# Substitutions in a minibinder against a PIN domain protein

The target is a PIN domain nucleic acid-binding protein from Dehalogenimonas formicexedens.

Target sequence: MVLDTDLLSSFAWVNRADILCAMFSKNMVVPEEVLVELQRIQHIFEKIQKCVSDGHMGTVEFITGSPEATEYFLLVDSGIYGSGEAACMAYLKHHPGTMGSNNLADVFNYCQQNTRRLITTCDILLEACRISFITRATANSIWEGMIRKRRRLPSSTFDGYLALKGIVL

Starting binder sequence: MDFRSLSAEERVEFLNRLVEAFLARPDPTDEEVERFEEFLRELAPGRFGEVAAQVFLRSYRRARRQ

Folding the sequences together gives this model.
């Protein structure tokens, strides 16, 4: 699973990167370009860097001349994508996996065209509830915290999201 | 070289060739590396030039560590 900047920062802002590590340990990849973007806010970067240092997340570097770097430059040249999004998509064009992103407007078509699954912060919180990593009450608390930290979510509450999607836990 | 007259694929391929040629040099000085990095930023200004320079510098640092 390849995670972009906004998704990682959403969990870091509410001190819940532990959910990512509990659910996806050793199956997460973060491009170096995403880590560079996270460094704009040091305490957010440090929380994600700790997950990398603890062995829960791997990193990848693009090397000039590689297929991944070539795709990355093409995506950046288009002017459509942020650098973190472009890095995740470029990696997934040449490697199997799922994209973790909240920016559906920009990335959905690329993932669909390349036969890649796309998951959001909302999908992760829902799955965490379904497998009993967190309670529904805890999911609502996390969701409220993310809204308070100005993360963009499709509903004001987790319960509202479940209703919007017609989901019964 | 008219970088703007190239297609997107040609621009990226030209970039790849420039960096490959630089990395093939034995023992560039720190000053030469810095000048090449700045050349990349100026060749393609904006975000493209910035990411090109960043990826170059990472590629160079990896090659130097052997």
């Amino acid at each position: 699973m390849v995670l972009d900047t906004d998704l990682l920062s959403s969990f870091a802002w509410v001190n819940r990167a532990d959910i990512l590590c509990a659910m996806f340990s050793k199956n997460m990849v973060v491009p170096e370009e995403v880590l560079v973007e996270l460094q704009r806010i040091q305490h957010i970067f440090e929380k994600i860097q700790k997950c990398v240092s603890d062995g829960h997340m791997g990193t990848v570097e693009f090397i000039t001349g590689s297929p991944e770097a070539t795709e990355y430059f093409l995506l950046v040249d288009s002017g459509i994508y942020g650098s973190g999004e472009a890095a995740c998509m470029a990696y997934l064009k040449h490697h199997p996996g799922t994209m973790g992103s909240n920016n559906l407007a920009d990335v959905f078509n690329y993932c669909q065209q390349n036969t890649r699954r796309l998951i959001t912060t909302c999908d992760i919180l829902l799955e965490a509830c379904r497998i009993s990593f967190i309670t529904r009450a805890t999911a609502n608390s996390i969701w409220e915290g993310m809204i308070r930290k100005r993360r963009r979510l499709p509903s004001s509450t987790f319960d509202g999201y479940l209703a919007l999607k017609g989901i019964v836990l | 070289m008219d970088f703007r007259s190239l297609s997107a694929e040609e621009r990226v391929e030209f970039l790849n060739r420039l960096v490959e040629a630089f990395l093939a040099r034995p023992d560039p000085t720190d000053e030469e590396v810095e000048r090449f990095e700045e050349f990349l930023r100026e060749l393609a200004p904006g975000r493209f030039g910035e990411v090109a320079a960043q990826v170059f510098l990472r590629s160079y640092r990896r090659a130097r560590r052997q």

All structures and binding effects described here are inferred by computation, not measured.

## Trial 1

Binder A8, in helix 1, only grazes target L74 and D77. What does A8S do?

Prediction: Affinity is predicted to be higher, and A8S enters the working design. The serine hydrogen-bonds to target D77, so the gain probably comes from giving that carboxylate a small polar partner.

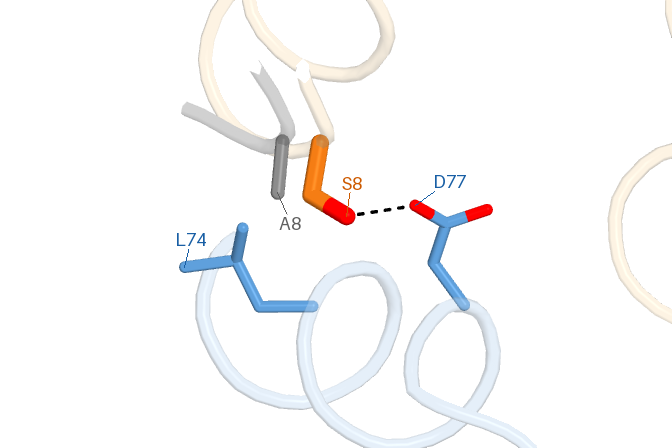
A8S beside target L74 and D77, with the old side chain gray, the new one orange and target residues blue. These views use one predicted model apiece and draw its polar contacts as dashes; the text goes by what most predictions agree on, which may be fewer bonds.

## Trial 2

In helix 3, binder R47 touches target V76 and hydrogen-bonds to S83, while binder V51 rests on target Y72, F73 and V76. How does R47S+V51F fare?

Prediction: It brings a predicted loss and is dropped. The serine makes no lasting contact, and the phenylalanine meets target Y72, V76 and S83. Binder V55 leaves target T64 and Y72, suggesting that the ring displaces the helix, though losing the arginine may also matter.

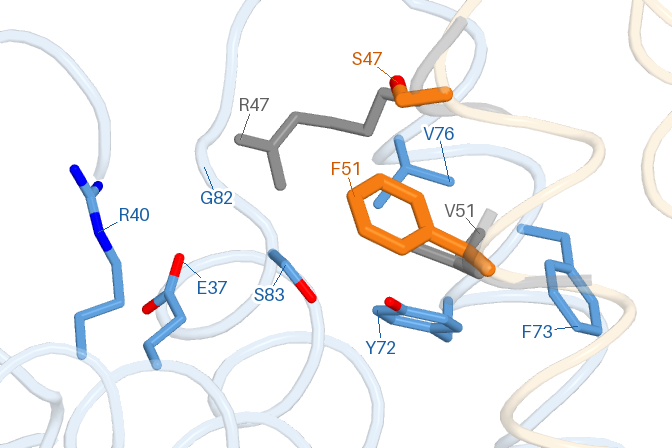
R47S+V51F near target Y72, F73, V76 and S83.

## Trial 3

Binder N16, in helix 1, hydrogen-bonds to target T70. What follows from N16L?

Prediction: Predicted affinity is much lower, so N16 stays. The binder can no longer be placed reliably on the target. Leucine resembles asparagine in size, which hints that this site prefers a polar group.

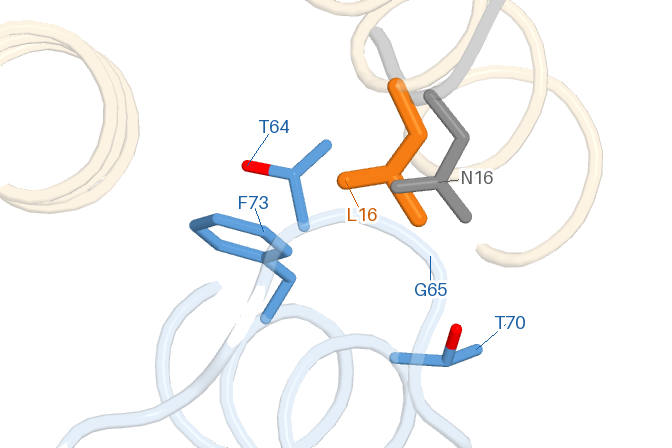
N16L with target T64, G65, T70 and F73.

## Trial 4

Binder S8 and S59 hydrogen-bond to target D77 and T64, respectively. Binder L15 and F48 lie against target F73, with F48 also reaching D77. What about S8A+L15F+F48L+S59D?

Prediction: A large predicted loss rules out the set. Position 8 loses its hydrogen bond and position 15 its contact, while L48 and D59 keep their predecessors' partners. The missing contacts, or a new negative charge near target E61, could be responsible, but no substitution is isolated.

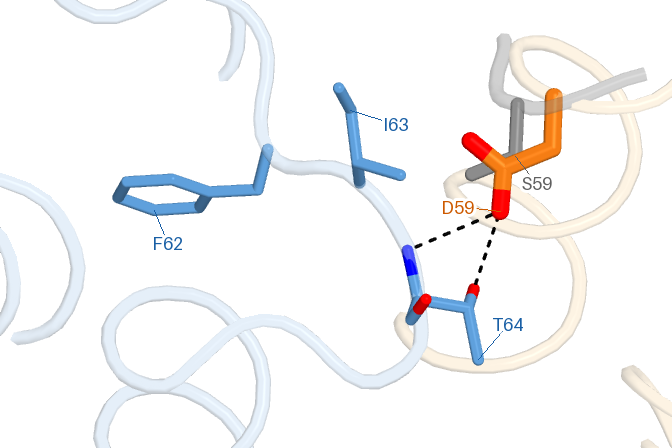
S59D beside target F62, I63 and T64.

## Trial 5

Binder N16 bonds to target T70, and binder F48, in helix 3, covers target F73 and D77. What is expected of N16Y+F48Y?

Prediction: Predicted affinity is lower, and neither is kept. Y16 spreads over target T64, G65 and F73 and hydrogen-bonds to G65 and T70, while Y48 retains the old contacts. Although binder V55 slips off target T64, the contacts do not readily explain the loss.

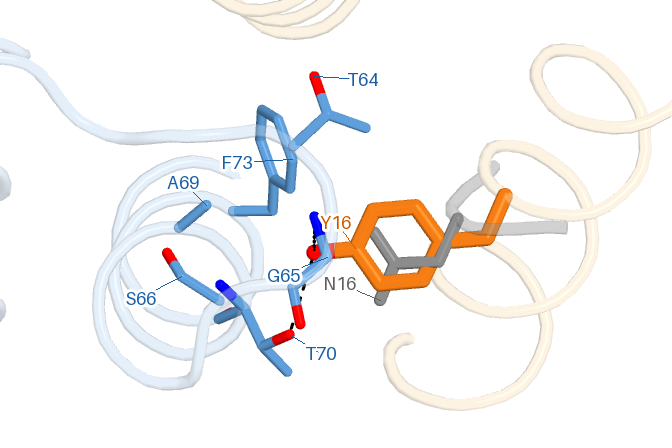
N16Y among target T64, G65, T70 and F73.

## Trial 6

Binder S8 and N16 form hydrogen bonds with target D77 and T70, respectively. How does S8D+N16R compare?

Prediction: The predicted loss is large, and the pair is discarded. No dependable binding geometry emerges. Aspartate may repel target D77, and arginine may be too long for the asparagine's site.

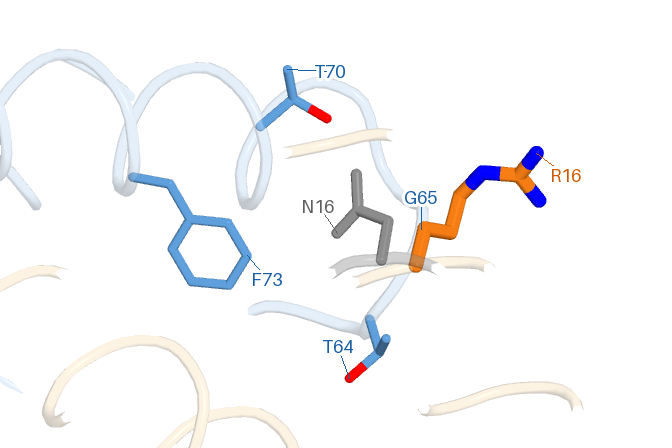
N16R near target T64, G65, T70 and F73.

## Trial 7

Binder S59, in helix 3, hydrogen-bonds to the backbone and side chain of target T64. What does S59T change?

Prediction: A predicted gain brings S59T into the working design. Threonine keeps both bonds and also nestles against target I63 and T64, while binder V55 gains contact with I63. The extra methyl group probably improves the fit without sacrificing the hydroxyl.

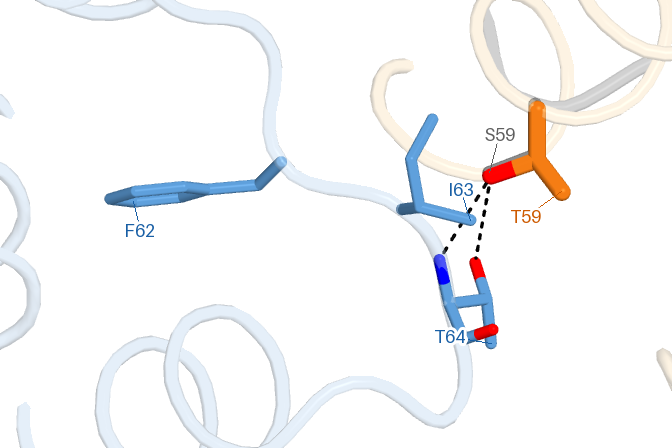
S59T beside target F62, I63 and T64.

## Trial 8

In helix 1, binder E9 leans on target L74, and binder R11 forms a salt bridge with target D77. What happens with E9L+R11H?

Prediction: Predicted affinity is far lower, so the working design stands. L9 still touches target L74, but H11 offers D77 only a hydrogen bond, and binder N16 loses its bond to target T70. Histidine is mostly neutral, making the lost charge pairing a plausible cause.

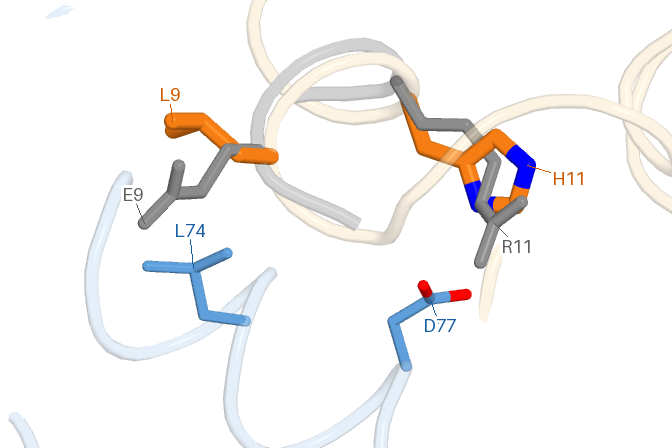
E9L+R11H with target L74 and D77.

## Trial 9

Binder F48 contacts target F73 and D77, and binder A52, a turn along helix 3, just brushes F73. Where does F48D+A52E lead?

Prediction: It leads to a predicted loss and is set aside. D48 puts a negative charge beside target D77, and E52 lies against target F73. Binder V12, L15 and R62 also lose interactions. Repulsion and the cost of burying charge on an aromatic surface may both contribute.

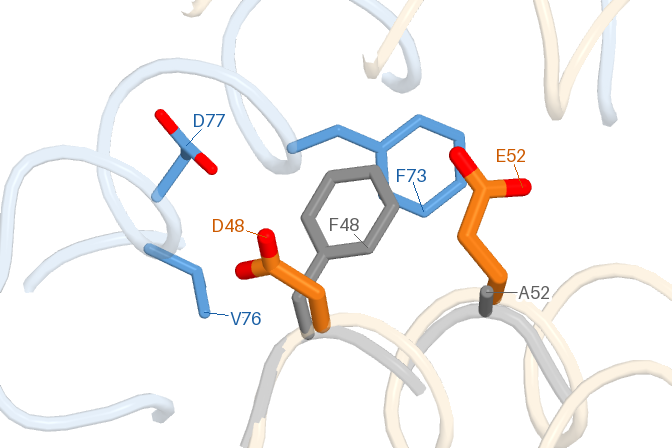
F48D+A52E near target F73, V76 and D77.

## Trial 10

Binder F56, in helix 3, has only glancing contact with target T64. What is the effect of F56L?

Prediction: There is a large predicted loss, and F56 is retained. The modelled complex is too uncertain for contacts to explain why. The ring might support the binder's own fold.

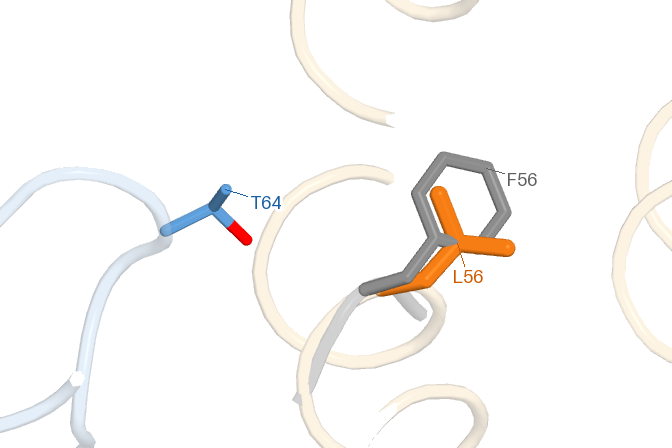
F56L beside target T64.

## Trial 11

Binder A52 scarcely reaches target F73. How does A52K perform?

Prediction: Predicted affinity is much lower, so alanine remains. Lysine does make contact with target F73, but a long, charged side chain probably fits poorly against this hydrophobic spot. More contact need not mean a better interface.

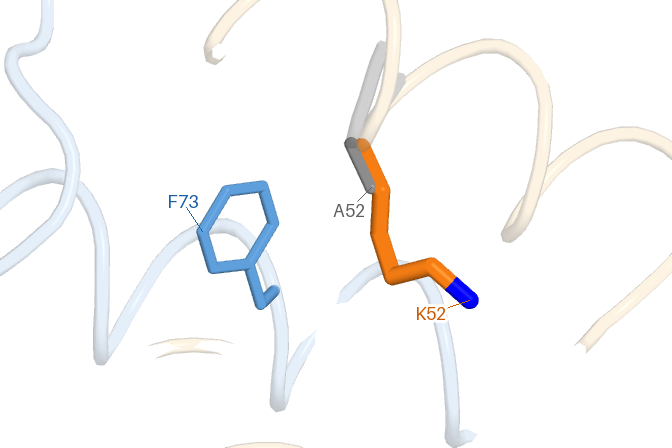
A52K next to target F73.

## Trial 12

Binder R11 pairs with target D77. Binder V12, F48 and V51 surround target F73 and between them touch T70, Y72, L74, V76 and D77. What comes of R11F+V12F+F48Y+V51Y?

Prediction: The set gives a large predicted loss and is not adopted. The binder finds no convincing position. So many large rings may overcrowd the interface, and phenylalanine cannot replace the salt bridge.

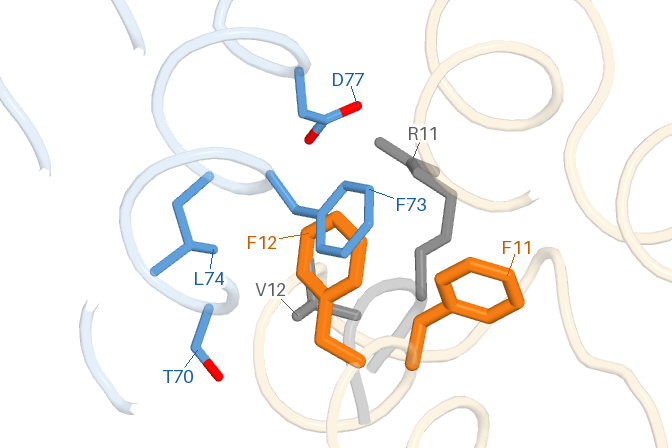
R11F+V12F with target T70, F73, L74 and D77.

## Trial 13

In helix 3, binder F48 sits against target F73 and D77, while binder Q54 skims target V36. What does F48K+Q54W do?

Prediction: Predicted affinity is far lower, and both are dropped. With no trustworthy arrangement of the complex, the cause is unclear. Lysine could complement target D77 but may be a poor cover for F73, and the tryptophan adds considerable bulk.

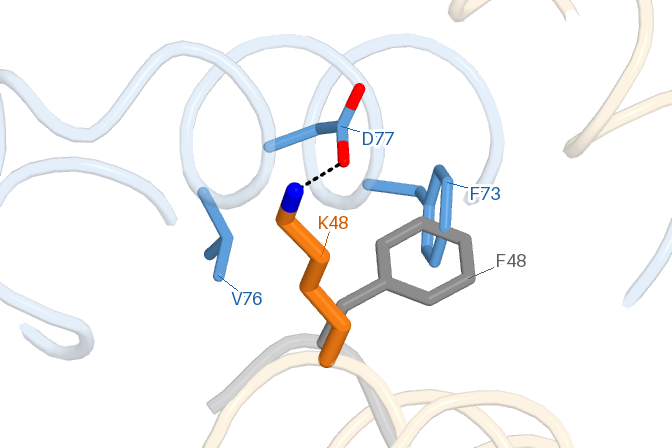
F48K near target F73, V76 and D77.

## Trial 14

Binder E9 touches target L74, and binder V12 fits among target T70, F73 and L74. How does E9H+V12A fare?

Prediction: A large predicted loss leaves the working design unchanged. H9 maintains contact with target L74, but A12 hardly reaches the valine's partners. An underfilled hydrophobic site is the likelier cause, though the histidine's share is unknown.

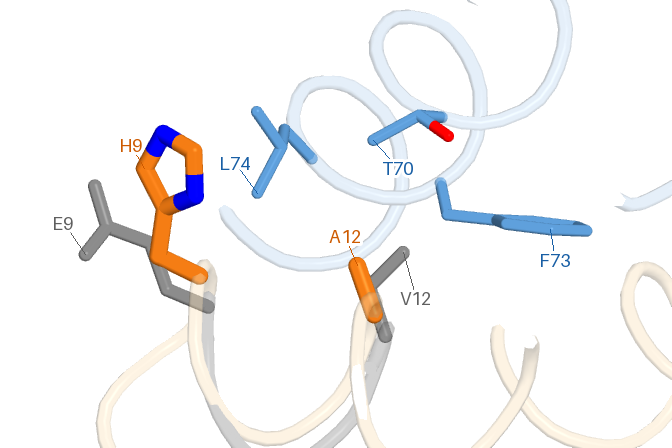
E9H+V12A beside target T70, F73 and L74.

## Trial 15

Binder S8 hydrogen-bonds to target D77, and binder A52 lies at the fringe of target F73. What results from S8G+A52E?

Prediction: Predicted affinity is much lower, and neither carries forward. Glycine loses the bond, E52 presses on target F73, and binder R65 loses a salt bridge to target E61. Glycine may also loosen helix 1, while charge again seems unwelcome at position 52.

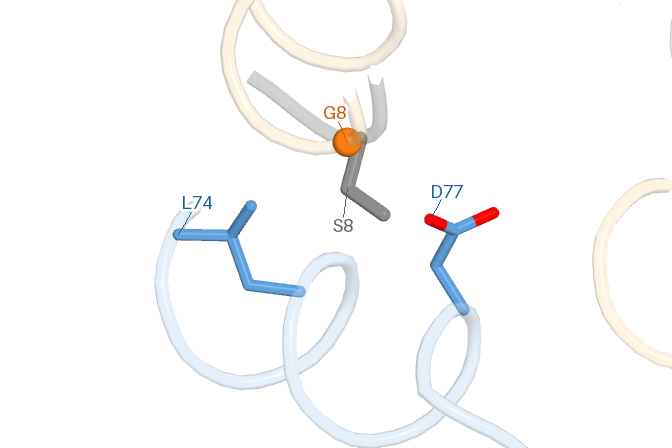
S8G with target L74 and D77.

## Trial 16

Binder V12 meets target T70, F73 and L74, and binder R65, in helix 3, forms a salt bridge with target E61. What about V12T+R65N?

Prediction: The result is a predicted loss, so both are discarded. T12 keeps target T70 and F73 but loses L74, and N65 has no stable partner. Either added polarity at a hydrophobic site or the missing salt bridge could account for it.

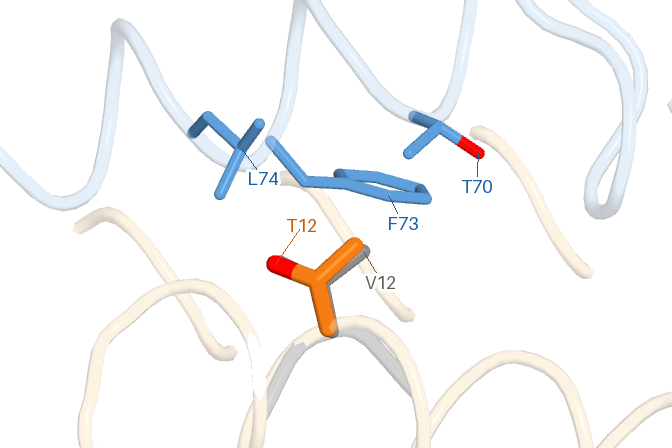
V12T among target T70, F73 and L74.

## Trial 17

Binder R11 pairs with target D77, and binder V51 rests on target Y72, F73 and V76. How does R11K+V51A compare?

Prediction: Predicted affinity is higher, and both join the working design. K11 preserves the salt bridge and lies closely against target D77. A51 still touches target Y72 and F73, although binder N16 loses its bond to target T70. Lysine may fit better, or alanine may let helix 3 settle closer, but their effects cannot be separated.

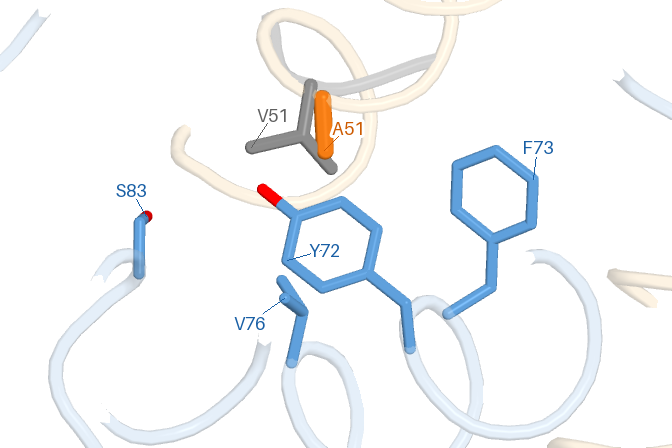
V51A near target Y72, F73, V76 and S83.

## Trial 18

Binder L15 and F48 contact target F73, which binder A52 only grazes. F48 also meets target D77, and binder V19, in helix 1, touches target T64. What follows from L15Y+V19Q+F48N+A52M?

Prediction: The predicted loss is large, and the set is dropped. Y15 makes no sustained contact, Q19 hydrogen-bonds to target T64, and N48 trades target F73 for V76 as M52 moves onto F73. Binder K11 loses its salt bridge. Disruption around target F73 and D77 probably outweighs the new contacts.

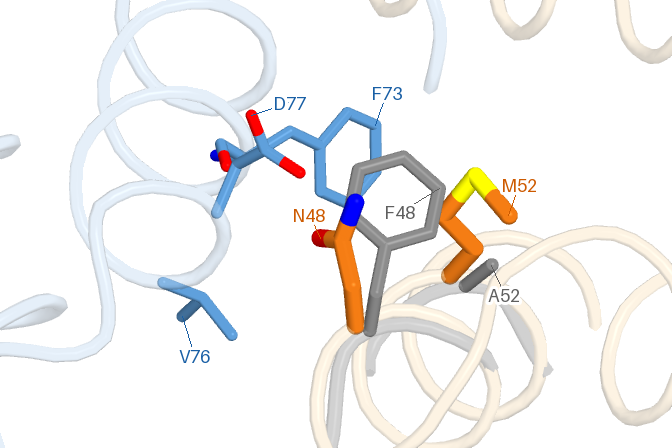
F48N+A52M with target F73, V76 and D77.

## Trial 19

Binder V19 touches target T64, and binder F48 covers target F73 and D77. Binder E20, in helix 1, and R25, in a loop, have no consistent target partner. What does V19S+E20L+R25I+F48L do?

Prediction: It yields a predicted gain, and all four are kept. S19 largely withdraws from target T64, while binder L20 and L23 move against it. I25 stays off the interface, and L48 holds target F73 and D77. Binder A52 gains contact with F73 as L15 loses it, and binder N16 regains its bond to target T70. New hydrophobic contact around T64 may help, but no single substitution can be credited.

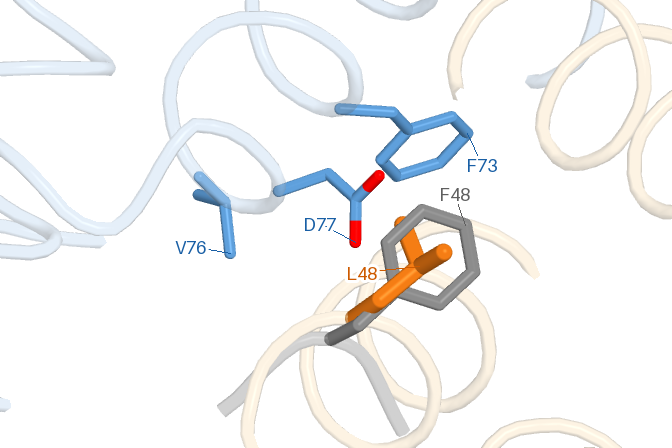
F48L beside target F73, V76 and D77.

## The final design and what the target wants

The best design carries A8S+R11K+V19S+E20L+R25I+F48L+V51A+S59T. Its predicted affinity is far higher than the starting binder's, and its interface is modelled with confidence.

Final sequence: MDFRSLSSEEKVEFLNRLSLAFLAIPDPTDEEVERFEEFLRELAPGRLGEAAAQVFLRTYRRARRQ

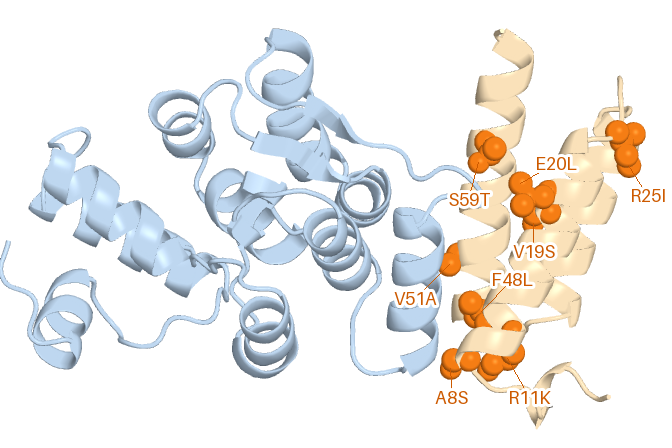
The whole final complex, with the target pale blue, the binder pale orange and side chains that differ from the start as orange spheres.

The predictions favor compact, nonpolar side chains around target F73 and its neighbors: valine at binder positions 12 and 55, alanine at 51 and 52, and leucine or phenylalanine at 48. Binder L20 and L23 extend this surface to target T64.

Around that center, they favor matched polar partners. Target D77 takes a serine at binder position 8 and lysine or arginine at 11, target T70 takes asparagine at 16, and target T64 takes threonine at 59. Binder R58 and R62 form salt bridges with target E33 and E61, though, like V55, they are never varied.

The clearest things to avoid are leucine at binder position 16 or 56 and lysine at 52. Combined substitutions also argue against acidic residues facing target D77, charged side chains over target F73, large rings at binder position 12 or 51, and a smaller or more polar residue at 12.